A phenylalanine on a loop, with a tyrosine and a proline nearby, marks the site where an 88-residue minibinder meets its target, a redoxin domain-containing protein from Chitinophagaceae. Nothing here has been assayed: every structure and every effect on binding is a computed prediction.

Target sequence: MKWLMVLLICGIGNSLWAQTPKQDPPYKKNPVLPELEIMQPDNSLLTRNQLKKQATLIMYFSPDCDHCIQQMDEMSKRMNDLKKLQVVMVTYQPMEQLVDFVKKYKLADHSNFKTGRDIKFQLPGFYQIKSLPYFALYDKDFKLITTFESNTKVDKILKAFRK

Starting binder: DKYQRAVSETKKDIEELQEALNEYDQNPGSADAKRKLRRIKRKLEKAIKELEDFMKKNKLSPSEKRILKNLLQQLKMLLRMAERYEKQ

Structure prediction before any mutation:
Amino acid sequence: MKWLMVLLICGIGNSLWAQTPKQDPPYKKNPVLPELEIMQPDNSLLTRNQLKKQATLIMYFSPDCDHCIQQMDEMSKRMNDLKKLQVVMVTYQPMEQLVDFVKKYKLADHSNFKTGRDIKFQLPGFYQIKSLPYFALYDKDFKLITTFESNTKVDKILKAFRK
Amino acid sequence: DKYQRAVSETKKDIEELQEALNEYDQNPGSADAKRKLRRIKRKLEKAIKELEDFMKKNKLSPSEKRILKNLLQQLKMLLRMAERYEKQ
């Protein structure tokens, strides 16, 4: 006489069929300072190889963005504190607007500041930028420390640079 | 309130259309992906026009105008991203 055994499998089913995770943004997948193709006001191209091996702050902005203007007003009061950083300010706006912005804030007087146009509009997709200004902070080896979305106090940026 | 709805709807559009562009970037090039990209672009153009029309038709405080201009800037940046993807 064959016995029929009903096997009660008391197991937690790990169904992975419902897991379609969103992929990390490109900057998290590759947390190294990206290659740059940034047209400077003098029409020269700024690339990653032309940057000093120094802590680097990428600031993506627009000259006609009110939040960006407010941010730059605060940063302009703290230029001496920002000398610790290589600051690369990047916009998608026309060169005329960039030149006017550089003149307004006298950025040419600060050798740690570099400015330019993202001529391929590459960085917004790399960082998945939603709002301006946007910041990415890298250490002296060009490894990502952190990012900041929208207006960010200078003390917070400097604190993140320091351990 | 019409202003609050404009803000809420625009923020929702930005979130949804940014995610759709990110998904395109992960798997570009197919006919289906390109059709989806054209739809994303049309939705961005519509959202921009609707927000611009809303800003023309309504009297806005300086702070309200500043908020809507920031949202419009975000939509325009997404449209430029979609245009870049079309050229690839």

Binder helix 3 sets M77, R80 and R84 against that phenylalanine, F121, while helix 1 reaches target Q128 and K130. Each candidate is made from, and compared with, the best design so far, called the reference.

## Candidate 1

E19->K + N70->H is predicted to be strongly unfavorable for binding. In the reference, E19 grazes target K22 and N70 grazes target H67. Bringing two lysines together may cause repulsion, but the candidate has no reliable pose in which to check this.

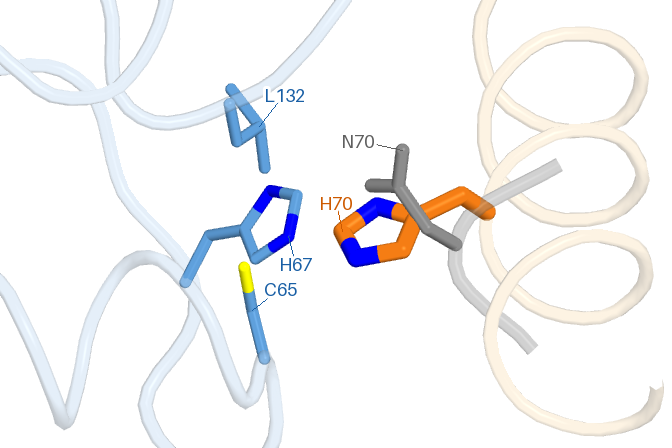
N70->H near target H67 and L132, with the old side chain gray, the new one orange and target residues blue. The close-ups each come from a single predicted structure, whose polar contacts are dashed; the description keeps to bonds found in a majority of the models.

## Candidate 2

With E15->D + M81->I + Y85->R, the binder is expected to grip the target worse. E15 has no steady partner, Y85 brushes target G125, and M81 rests on target P124 and G125. Branched isoleucine may fit there less well than flexible methionine, though the new pose is uncertain.

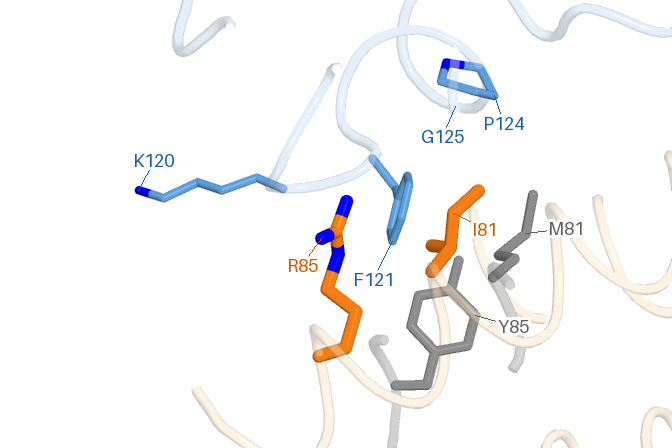
M81->I + Y85->R near target F121, P124 and G125.

## Candidate 3

The sequence containing Q74->V is predicted to bind far more tightly and becomes the reference. Valine meets target K130 and S131, as glutamine does, but the pose shifts. Binder Q18 gains a hydrogen bond to the target's P124 backbone and contact with Q128, and binder E15 reaches K130. Binder N22 and Q26 give up their holds on target Q128 and Q23, respectively. A compact, nonpolar side chain probably lets the helices settle better against this loop.

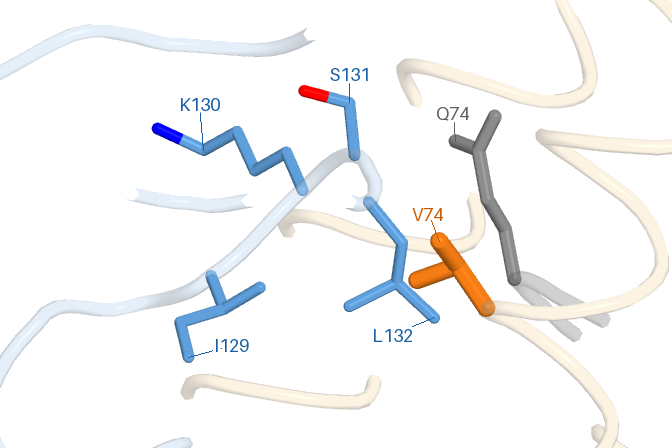
Q74->V beside target K130 and S131.

## Candidate 4

Modelled engagement by the I14->L + R80->V + Y85->L variant wanes sharply. Position 14 loosens from target K130, although L85 settles against F121. V80 touches target Y92 but cannot keep arginine's hydrogen bond to target Q93. Binder R84 also loses its bond to the target's I119 backbone and approaches the like charge of target R117. These polar losses plausibly outweigh the new packing.

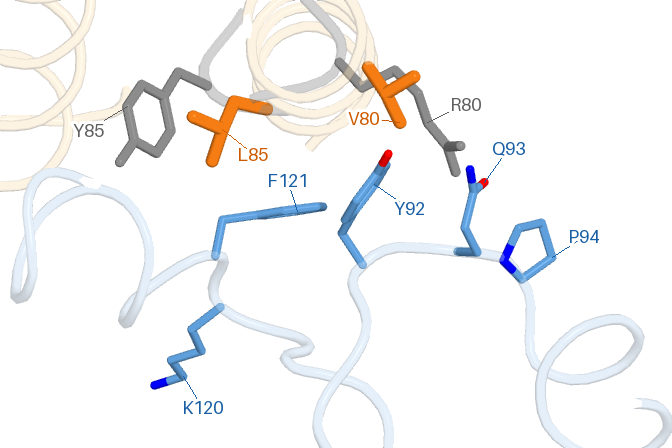
R80->V + Y85->L near target Y92, Q93 and F121.

## Candidate 5

The I14->F + N22->D change seems to hurt predicted binding badly. In the reference, I14 lies against target K130 and N22 skims target G125 and Q128. A phenyl ring might crowd K130, but without a dependable pose the cause stays open.

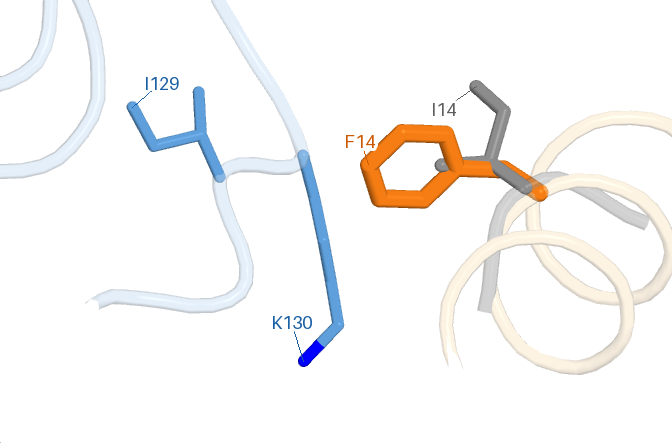
I14->F, laid onto the reference pose, beside target I129 and K130.

## Candidate 6

The computed effect of N22->Q + R80->Y + M81->Q is strongly unfavorable. Binder Q22 finds no steady partner. Y80 and Q81 both touch target F121, and Y80 adds target Y92, but the Q93 bond disappears. The pose shifts and binder M77 leaves target Y60, suggesting that the damage spreads beyond the substitutions.

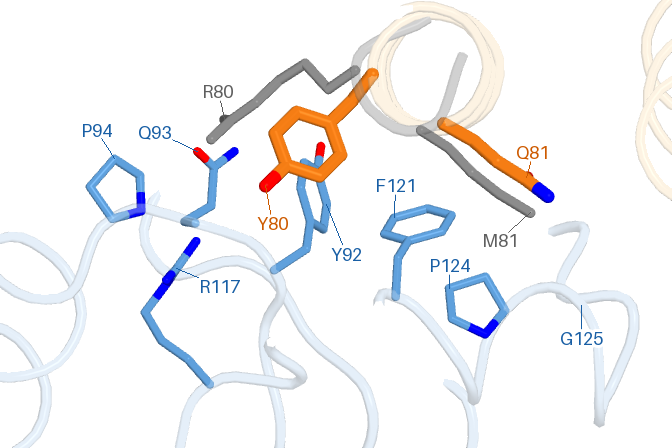
R80->Y + M81->Q near target Y92, Q93 and F121.

## Candidate 7

With E15->W + Q18->F + E19->H, the predicted grip is far worse. In the reference, E15 touches target K130, E19 grazes Q128, and Q18 hydrogen-bonds to the target backbone at P124 and I129. A phenylalanine side chain cannot make those bonds, a possible cause, although the candidate cannot be placed reliably.

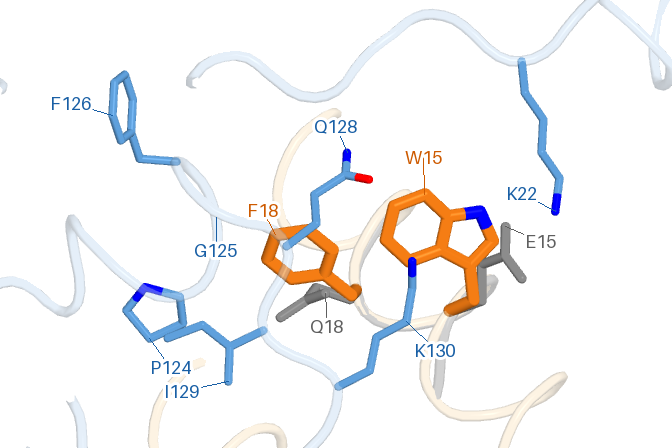
Q18->F + E15->W, laid onto the reference pose, near target P124, I129 and K130.

## Candidate 8

The sequence containing E9->K + Q73->D is expected to bind more tightly, and both substitutions carry forward. Position 9 has no steady target contact before or after. D73 keeps glancing contacts with target C65, Y92 and L132 but drops those with S62 and D64, while binder K69 loses a salt bridge to target D66. The contacts do not explain the gain.

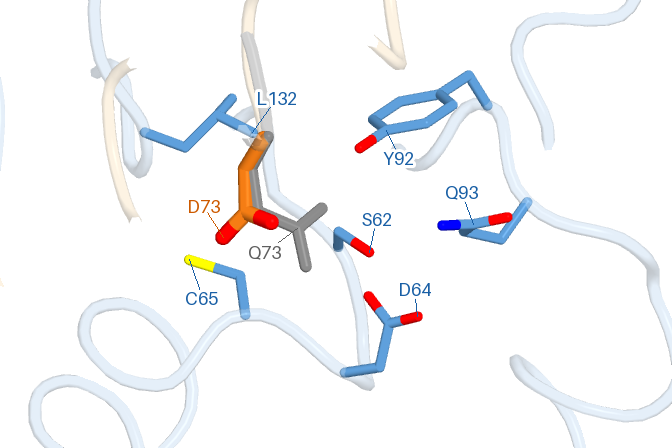
Q73->D near target D64, C65, Y92 and L132.

## Candidate 9

Predicted engagement by the R66->K variant persists about unchanged, so the reference stays. Both side chains are positive and only skim target H67 and Q70, which likely leaves little to alter.

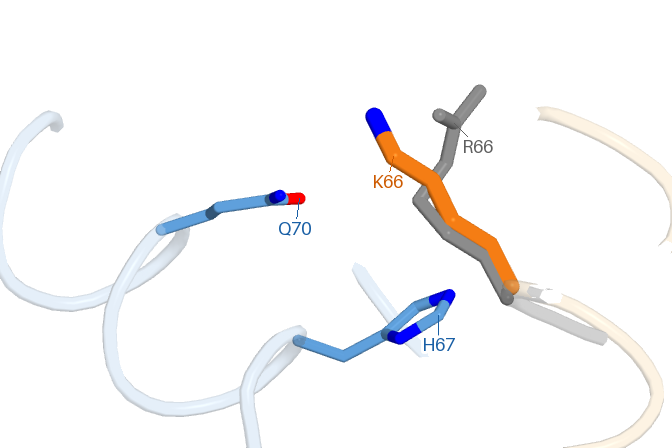
R66->K beside target H67 and Q70.

## Candidate 10

The Q18->M + K69->Y change appears to hurt modelled binding. Position 69 loses its faint contact with target D64. M18 lies against target P124 and Q128 but forfeits glutamine's backbone bonds, suggesting that similar length cannot replace an amide here.

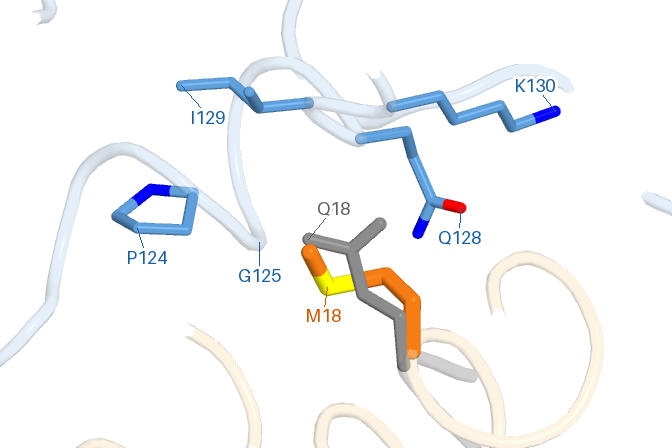
Q18->M near target P124, Q128 and I129.

## Candidate 11

N70->Q + R80->F is computed to be very unfavorable. Binder position 70 stays against target H67, but its hydrogen bond moves from the target's L132 backbone to S150. F80 touches target Y92, P94 and F121 while giving up the Q93 bond. Either substitution could be responsible.

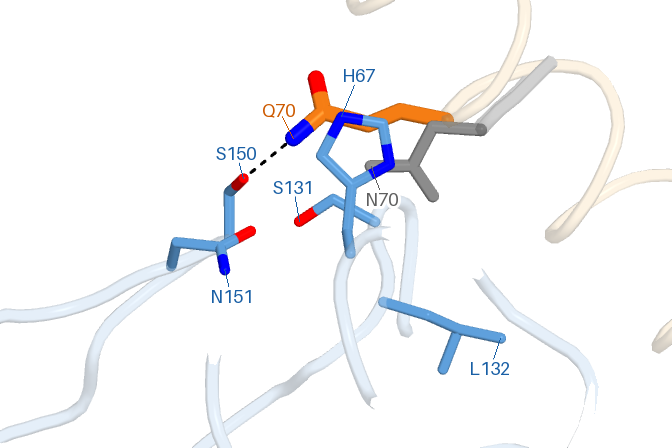
N70->Q near target H67, L132 and S150.

## Candidate 12

With Q18->R + R80->N, the binder is predicted to grip far worse. R18 keeps contact with target Q128 without the backbone bonds, and N80 meets Y92 and F121 without bonding to Q93. Binder R84 again nears target R117. Closer contacts of binder R66 with target H67, and binder D73 with target C65, apparently cannot compensate.

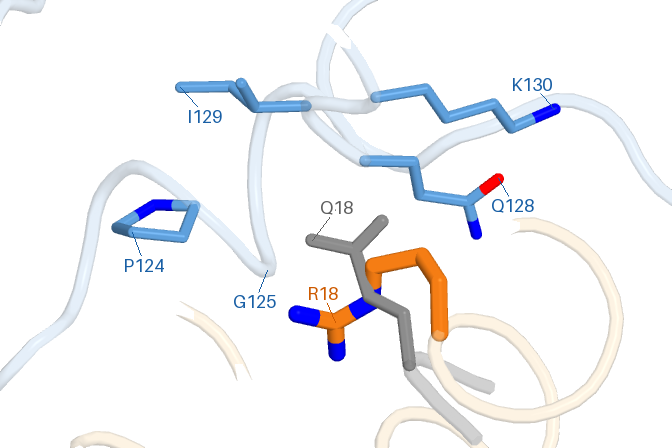
Q18->R near target P124, Q128 and I129.

## Candidate 13

The sequence containing D25->K + M81->W + R84->Y binds more tightly in the prediction and becomes the reference. Where M81 touches only target F121, tryptophan's broad ring also covers P124 and G125. Y84 exchanges the I119 backbone bond for contact with target K120 while keeping F121, and K25 just reaches target Q122. Wider aromatic coverage of this largely nonpolar patch may explain the gain, though no substitution is tested alone.

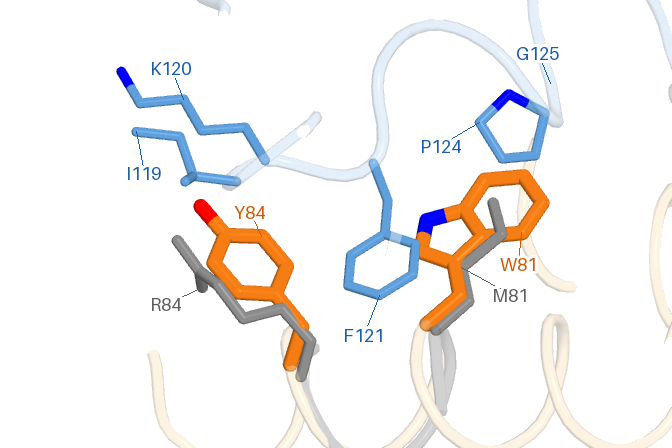
M81->W + R84->Y near target K120, F121, P124 and G125.

## Candidate 14

Computed engagement by the E15->D + R66->F variant holds about level, and the reference stays. Position 15 switches its salt bridge from target K22 to K130, F66 leans on target H67, and binder N22 loses a bond to the target's G125 backbone. Gains and losses may cancel.

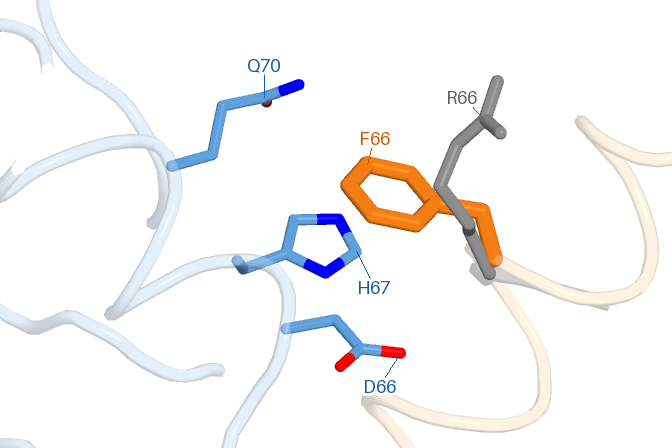
R66->F near target D66, H67 and Q70.

## Candidate 15

The N22->G + V74->G + M77->Q change seems to hurt predicted binding greatly. No trustworthy pose emerges. The glycines remove side chains that meet target G125, K130 and S131, and may destabilize the helices. Polar glutamine probably also suits the hydrophobic surroundings of M77 poorly: target Y60, Y92, P124 and I129.

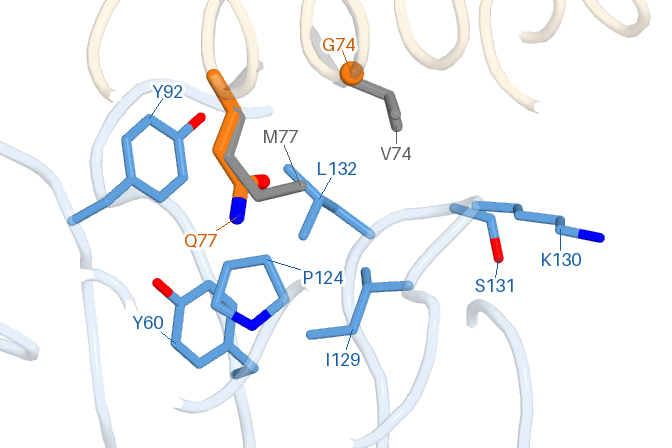
M77->Q + V74->G, laid onto the reference pose, near target Y60, Y92, I129 and K130.

## Candidate 16

E15->Q + R80->N + W81->L is predicted to be highly unfavorable. Neutral Q15 loses the salt bridge to target K22, N80 lacks the Q93 bond, and the smaller L81 reaches only F121. Binder N22 also releases target G125. Lost polar pairing and reduced coverage could both contribute.

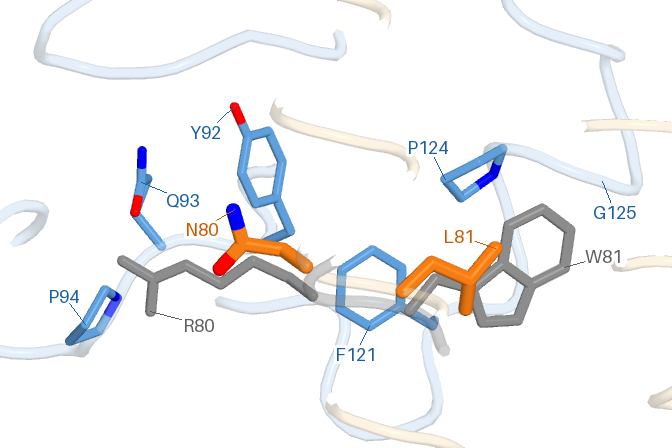
R80->N + W81->L near target Q93, F121, P124 and G125.

## The resulting design

Candidate 13 is the best overall, with a confidently modelled interface and far better predicted binding than the start. It carries E9->K + D25->K + Q73->D + Q74->V + M81->W + R84->Y.

Final binder: DKYQRAVSKTKKDIEELQEALNEYKQNPGSADAKRKLRRIKRKLEKAIKELEDFMKKNKLSPSEKRILKNLLDVLKMLLRWAEYYEKQ

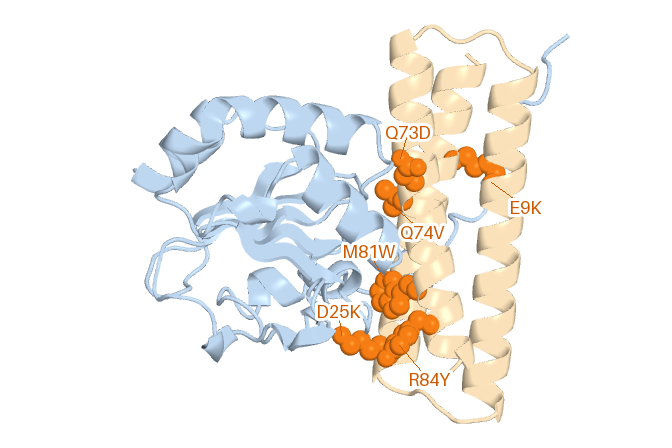
The final complex, with the target pale blue, the binder pale orange and side chains that differ from the start as orange spheres.

## What this target wants

On binder helix 3, the predictions favor compact valine at 74 against target K130 and S131, the only gain traced to a single substitution. They also favor hydrophobic M77 among target Y60, Y92, P124 and I129, and aromatic rings at 81 and 84 around target F121.

Around this packing, the favored designs keep specific hydrogen bonds from binder to target: Q18 to the P124 and I129 backbone, N22 to the G125 backbone, N70 to H67 and the L132 backbone, and R80 to Q93. They retain I14 against target K130 and an acidic residue at 15 near the target's lysines, while binder position 66 appears tolerant.

The predictions argue against trading the hydrogen bonds of Q18 or R80 for packing, or making the nonpolar center polar or stripping it to glycine. Every candidate replacing Q18 or R80 fares worse, although each also carries other substitutions, so the importance of those two residues remains an inference.